Student: The target is the bacterial thiosulfate sulfurtransferase GlpE: MAPKHGERFVELCDSVRGQIRECTVADVHAKLEQGQEILLFDVREDHEWEKGHIPQSQHLGKGIIERDIEEKVPDPEAEVYLYCGGGYRSALAAENLQKMGYRNVISMDGGFRGWKEAGYAVET

The starting design is a 68-residue minibinder: QYYYDNLGRSDEEIEAYIERKAERMLRNSPDAREALEAGATAEEVYEKYYNFYMEMYREFGAYYLFYQ

Predicted starting complex, target first:
């Protein structure tokens, strides 16, 4: 049987998904293919980032993003995309950034795993 | 390639979950909002997201939906 996330973690993440903005990996891929410059942050851990990530993304781990986002994105109206491994950690990060006044934060559902499964390009 | 797995869920549970994801995208996706403003109907946008999640489920199983 495939591994499962803990029930309490899943409930927490599902509880915030109704309150945040989301997109699919296809939505992000289309923007990059059209040449749009987007603010795209990988909130995974360092070792995950080092093993591969989405081209044009920046690393800003979930453990520090609330502390550091204002320096990287001083405009709270800026559109900011977040991704993690599957869209759970990034949903929680998106909720916190919204509490900080960032009005246009989007969590990419499917995350880096979904990105790779869709066959999209990765950067190593 | 990996085989897909329903993770012990019925077809009805999977269908309901995909429907909820598509509804959430219709409500909460900025790309959905842009499409509606450009003249797409809510049904067209919903079907786009429904078909995306159904395709990912068929290719990669319930793992894409629940344990990503």
């Amino acid at each position: 049987m495939a591994p499962k996330h803990g029930e309490r973690f899943v409930e927490l993440c599902d509880s915030v998904r109704g309150q945040i903005r989301e997109c699919t990996v296809a939505d992000v891929h289309a923007k990059l293919e059209q040449g749009q410059e987007i603010l795209l942050f990988d909130v995974r851990e360092d070792h995950e980032w080092e093993k591969g990530h989405i081209p044009q993304s920046q690393h800003l781990g979930k453990g520090i993003i609330e502390r550091d986002i204002e320096e990287k994105v001083p405009d709270p109206e800026a559109e900011v995309y977040l991704y993690c491994g599957g869209g759970y950690r990034s949903a929680l990060a998106a909720e916190n950034l919204q509490k900080m006044g960032y009005r246009n934060v989007i969590s990419m559902d499917g995350g880096f795993r979904g990105w790779k499964e869709a066959g999209y390009a990765v950067e190593t | 390639q990996y085989y897909y797995d329903n993770l012990g869920r019925s077809d009805e549970e999977i269908e309901a979950y995909i429907e909820r994801k598509a509804e959430r995208m219709l409500r909460n996706s900025p790309d959905a909002r842009e499409a509606l403003e450009a003249g797409a109907t809510a049904e067209e946008v919903y079907e786009k997201y429904y078909n995306f999640y159904m395709e990912m489920y068929r290719e990669f199983g319930a793992y894409y939906l629940f344990y990503q």

How does it sit?

Tutor: All structures and binding outcomes here are predicted by a model, not measured. On binder helix 1, Lys21 and Arg24 form salt bridges with target Asp109 and Glu22 respectively, while Met25 lies across target residues 22 to 24. Helix 2 meets target Asp27, Lys31 and Ile106. Helix 3 gathers Tyr49, Phe52 and Tyr53 around target Thr24, and helix 4 reaches the target's N-terminus and Gly114.

Student: Would you expect Tyr53Lys to help this binder engage the target?

Tutor: No, it is predicted to hinder engagement severely. Binder Tyr53 rests on target Thr24 and hydrogen-bonds to target Asp109. Lysine could in principle pair with that aspartate, but the mutant cannot be placed reliably. Perhaps a flexible, charged chain suits this packed spot poorly.

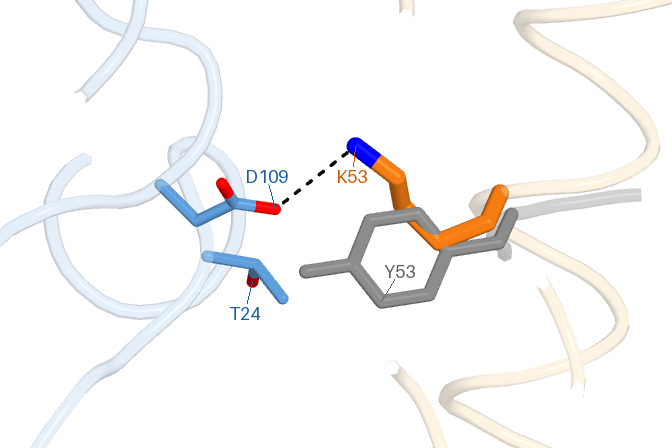
Tyr53Lys, with the old side chain gray, the new one orange, and target Thr24 and Asp109 blue. Here and below, any dashes link polar atoms that lie close in one sampled model; the text follows the consensus of the predictions, so the two can differ.

Student: Should I expect Tyr64Trp to leave binding intact, or change it?

Tutor: Change it, for the worse, in the prediction. Tyrosine on helix 4 touches target Gly114. Tryptophan also reaches target Gly110 and hydrogen-bonds to target Glu117, so the contacts alone don't explain the loss.

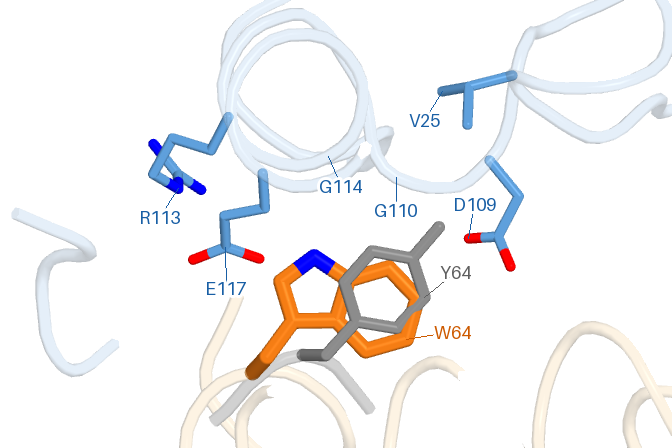
Tyr64Trp with target Gly110, Gly114, Glu117 and their neighbours.

Student: Give me a call on Leu7Ile: keep, cut, or indifferent?

Tutor: Indifferent; predicted binding is flat. Neither side chain at this loop position holds a target contact. Binder Tyr67 loses its backbone hydrogen bond to target Arg113 at no apparent cost.

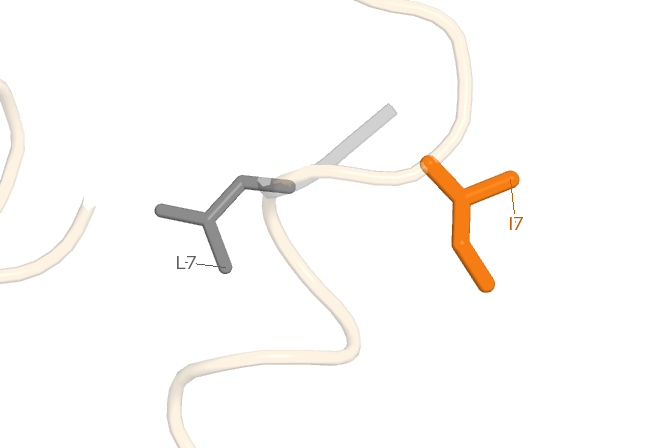
Leu7Ile, with the old binder overlaid on the new pose and no target residue near enough to draw.

Student: Would Tyr53Leu help engagement?

Tutor: No, modelled engagement seems unaffected. Leucine gives up the packing on target Thr24 and only grazes target Asp109, while binder Lys21 gains a salt bridge to target Glu22. Taken with the lysine mutant, this suggests hydrophobic character matters more here than tyrosine's hydrogen bond.

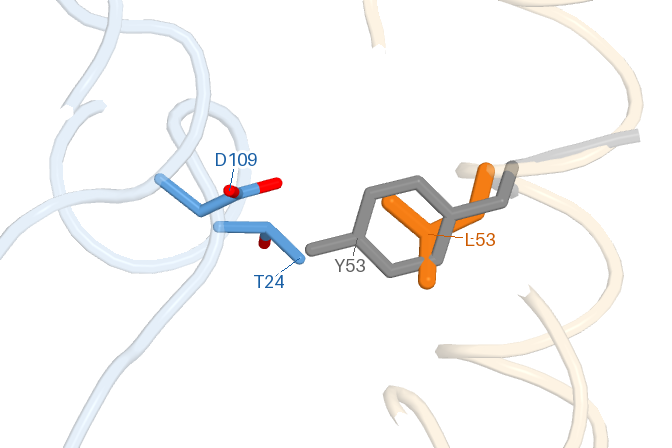
Tyr53Leu with target Thr24 and Asp109.

Student: Does Tyr17Lys leave binding intact, or change it?

Tutor: It changes predicted binding for the better, and this mutant becomes the parent for further edits. Neither residue at this helix 1 position steadily touches the target. Elsewhere, binder Arg24 gains a salt bridge to target Asp109, and binder Tyr67 loses its bond to target Arg113. The benefit may be indirect, perhaps electrostatic.

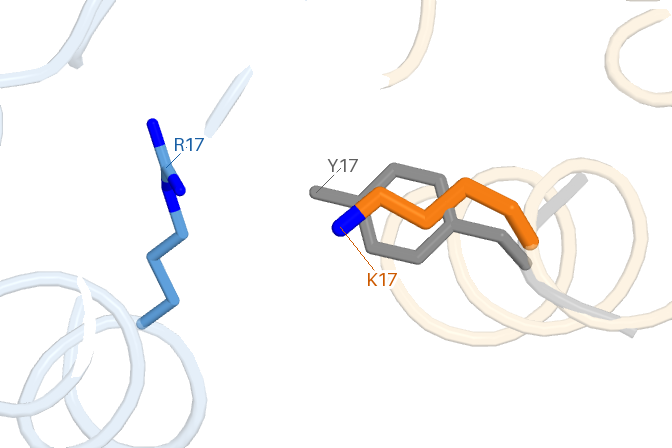
Tyr17Lys with target Arg17.

Student: Keep, cut, or indifferent on Glu59Arg?

Tutor: Indifferent; computed binding holds level. The helix 3 glutamate has no lasting target contact, and arginine merely brushes target Glu117 without forming a salt bridge.

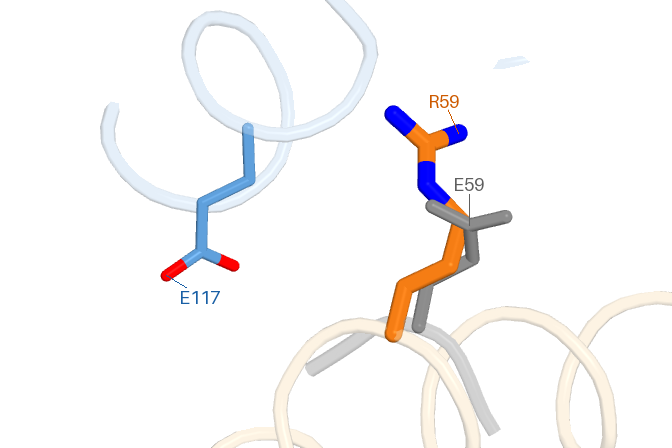
Glu59Arg with target Glu117.

Student: Would you expect Gln68Arg to help?

Tutor: No, predicted engagement is about the same. The binder's terminal glutamine touches target Gly86 and makes a backbone hydrogen bond to target His5. Arginine only skims that histidine, but a new backbone bond from binder Tyr67 to target Tyr88 may compensate.

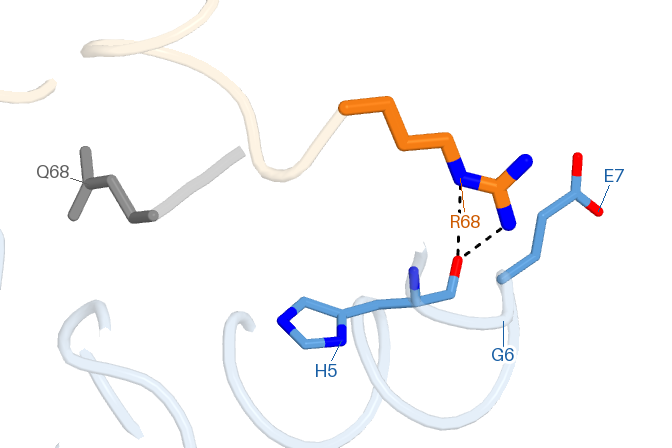
Gln68Arg with target His5, Gly6 and Glu7, the old binder overlaid on the new pose.

Student: Should I expect Asp31Leu to preserve binding, or change it?

Tutor: Change it, and the prediction is far worse. On helix 2, Asp31 sits against like-charged target Asp27 but forms a salt bridge with target Lys31. Leucine touches both, losing the repulsion and the bridge together. A greasy side chain may be a poor neighbour for two charges that need water or polar partners.

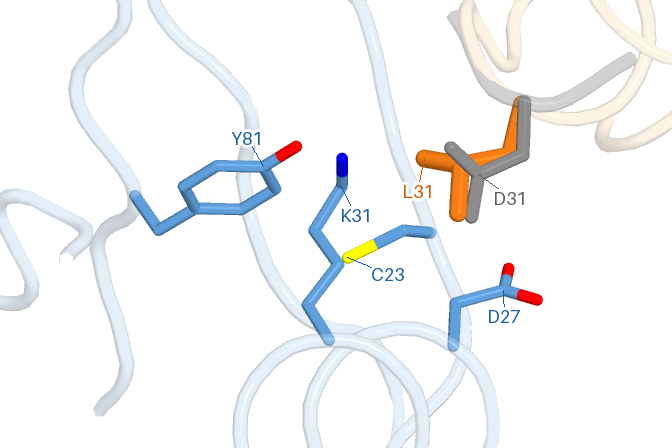
Asp31Leu with target Cys23, Asp27, Lys31 and Tyr81.

Student: What is your call on Lys21Phe?

Tutor: Cut; predicted binding worsens. Helix 1 loses this lysine's salt bridge to target Asp109, and phenylalanine finds no stable contact in exchange. This mutant alone cannot separate losing the charge from adding the ring.

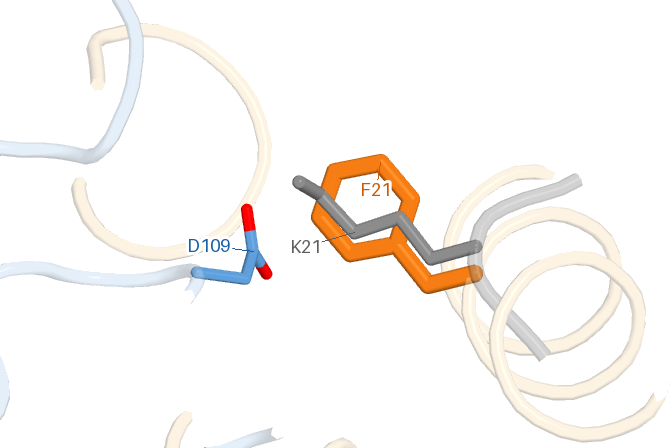
Lys21Phe with target Asp109.

Student: Would Arg24Glu help the binder engage?

Tutor: No, it is expected to hinder engagement greatly, and no dependable pose emerges. The parent's Arg24 lies against target Arg17 and bridges target Glu22 and Asp109. Glutamate would face both acids with a negative charge, so repulsion is a likely cause.

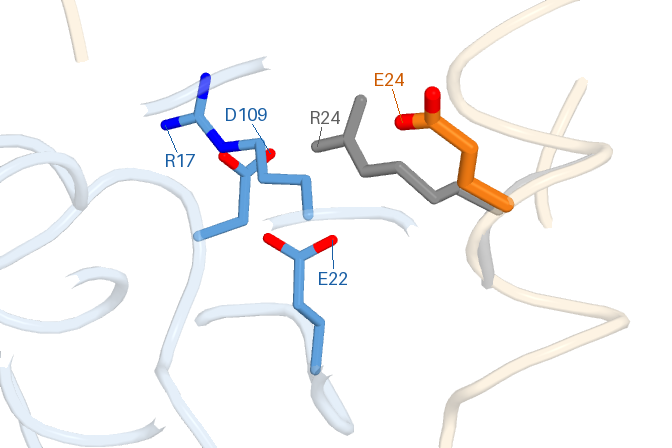
Arg24Glu overlaid on the parent's pose, with target Arg17, Glu22 and Asp109.

Student: Does Lys21Ala change binding, or leave it intact?

Tutor: It leaves predicted binding intact. Alanine also loses the bridge to target Asp109 and has no steady contact. That bridge therefore looks dispensable, and phenylalanine's penalty more plausibly comes from its bulky ring.

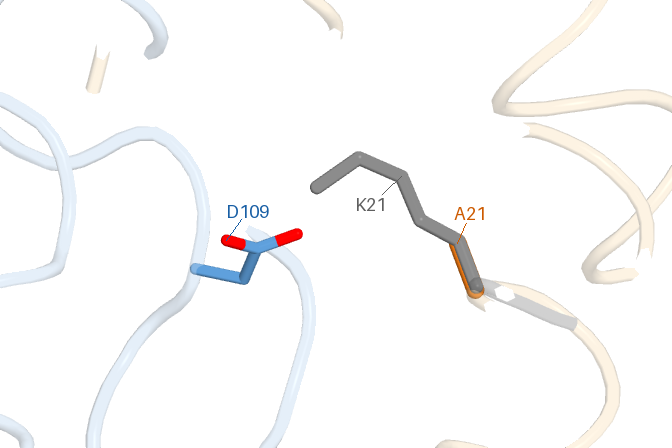
Lys21Ala with target Asp109.

Student: Give me a call on Arg24Ile.

Tutor: Indifferent; modelled binding is flat. Isoleucine rests against target Glu22, giving up both salt bridges but also the close approach to positive target Arg17. Those effects may cancel, suggesting that glutamate's trouble is its charge more than the missing arginine.

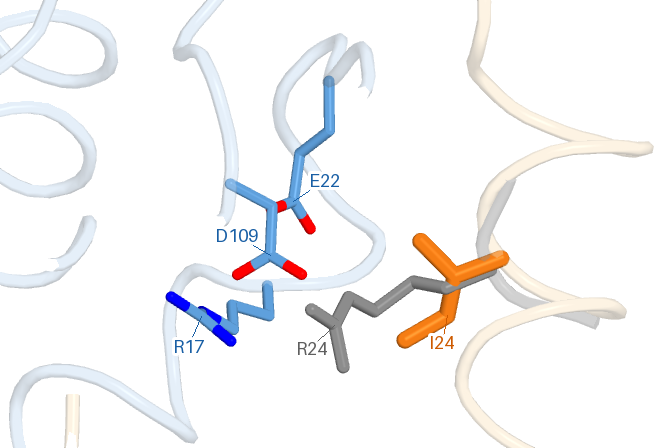
Arg24Ile with target Arg17, Glu22 and Asp109.

Student: Would you expect Asn28Gln to help?

Tutor: No, computed engagement seems unchanged. At the end of helix 1, the longer amide moves its hydrogen bond from the backbone of target Arg17 to that of Gly18. The main-chain pairing with target Glu22 stays, while binder Arg24 loses its bridge to target Asp109.

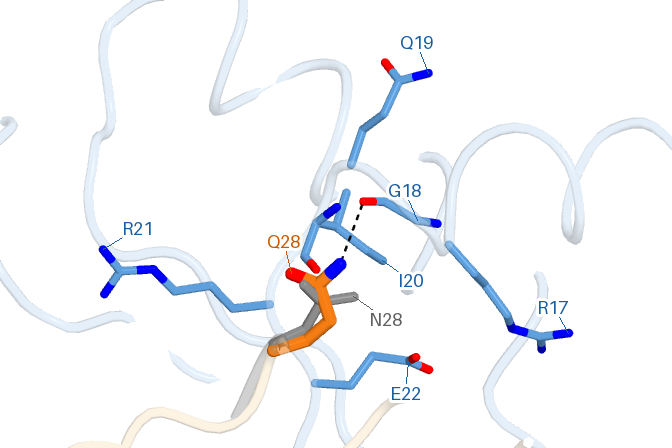
Asn28Gln with target Arg17 through Glu22.

Student: Should Asp31Ser leave binding intact, or change it?

Tutor: Change it, for the better, by prediction, making this the new parent. Serine still touches target Asp27, without the like charge. It gives up the bridge to target Lys31, but binder Glu34 forms one instead, and binder Ser29 hydrogen-bonds to target Asp27. Since leucine also removes the charge, being small and polar is probably what distinguishes serine.

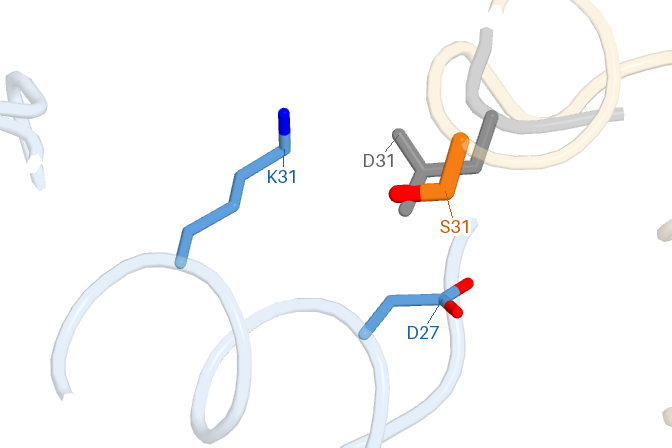
Asp31Ser with target Asp27 and Lys31.

Student: Asn28Asp: keep, cut, or indifferent?

Tutor: Keep; predicted binding improves, and this mutant becomes the parent. Asparagine lies against target Arg21 and bonds to the backbones of target Ile20 and Glu22. Aspartate keeps the packing and trades those bonds for a backbone hydrogen bond to that arginine. Its negative charge may suit this positive neighbour, although no salt bridge appears. Binder Ser29 and Pro30 also gain contacts with target Cys23 and Glu79 respectively.

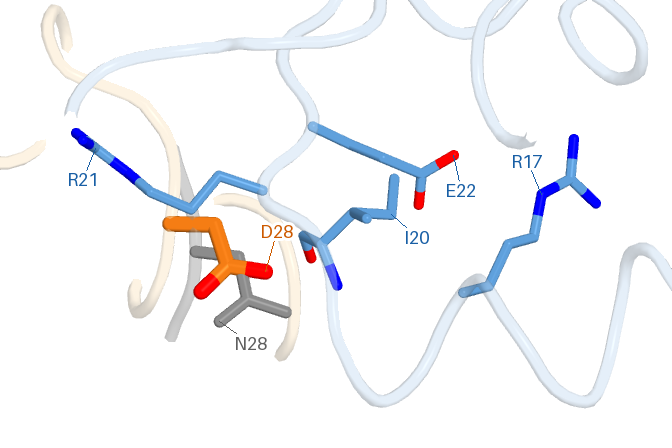
Asn28Asp with target Arg17, Ile20, Arg21 and Glu22.

Student: Would Glu59Arg help on this parent?

Tutor: No, predicted engagement again seems unaffected. Glutamate holds no target contact, and arginine scarcely reaches target Glu117.

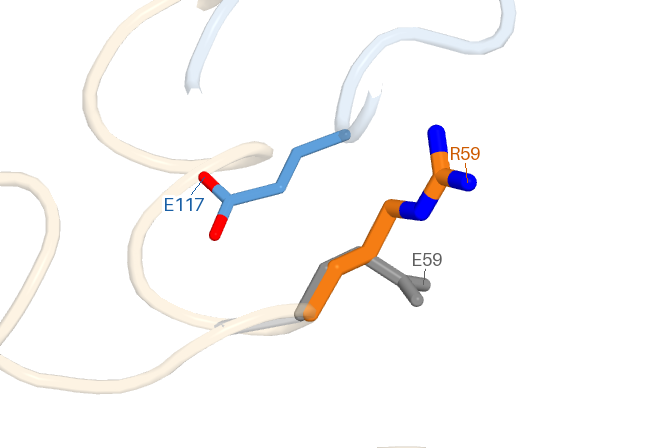
Glu59Arg on this parent, with target Glu117.

Student: Which design comes out best overall?

Tutor: Tyr17Lys+Asn28Asp+Asp31Ser, which has a confidently modelled interface and is predicted to bind far better than the start: QYYYDNLGRSDEEIEAKIERKAERMLRDSPSAREALEAGATAEEVYEKYYNFYMEMYREFGAYYLFYQ

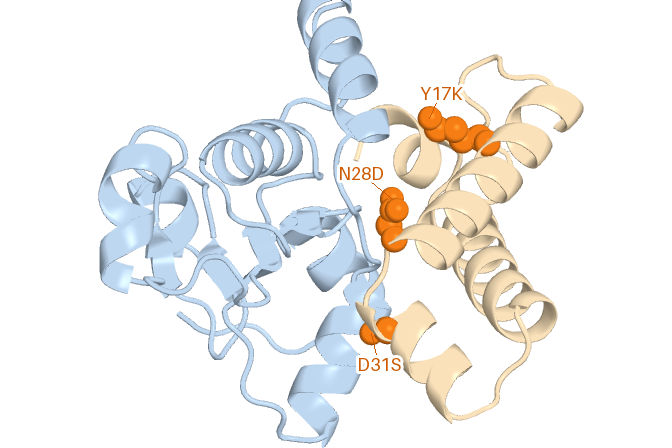
The whole final complex, with the target pale blue, the binder pale orange and the side chains that differ from the start as orange spheres.

Student: So what does this target want from a binder?

Tutor: The predictions favor a hydrophobic core over target residues 22 to 27, supplied by binder Met25, Tyr49, Phe52 and Tyr53. Of these, only position 53 is probed by edits, and it accepts tyrosine or leucine. Around that core, they favor a small, neutral, polar residue at binder position 31 beside target Asp27, aspartate at binder position 28 against target Arg21, and lysine at binder position 17, outside direct contact.

On the binder, they disfavor lysine at 53, an acid at 24, leucine at 31, phenylalanine at 21 and tryptophan at 64. Individual salt bridges from positions 21 and 24 appear optional, and extra contacts do not guarantee better predicted binding. Matching each side chain's size and charge to its neighbours seems to matter more.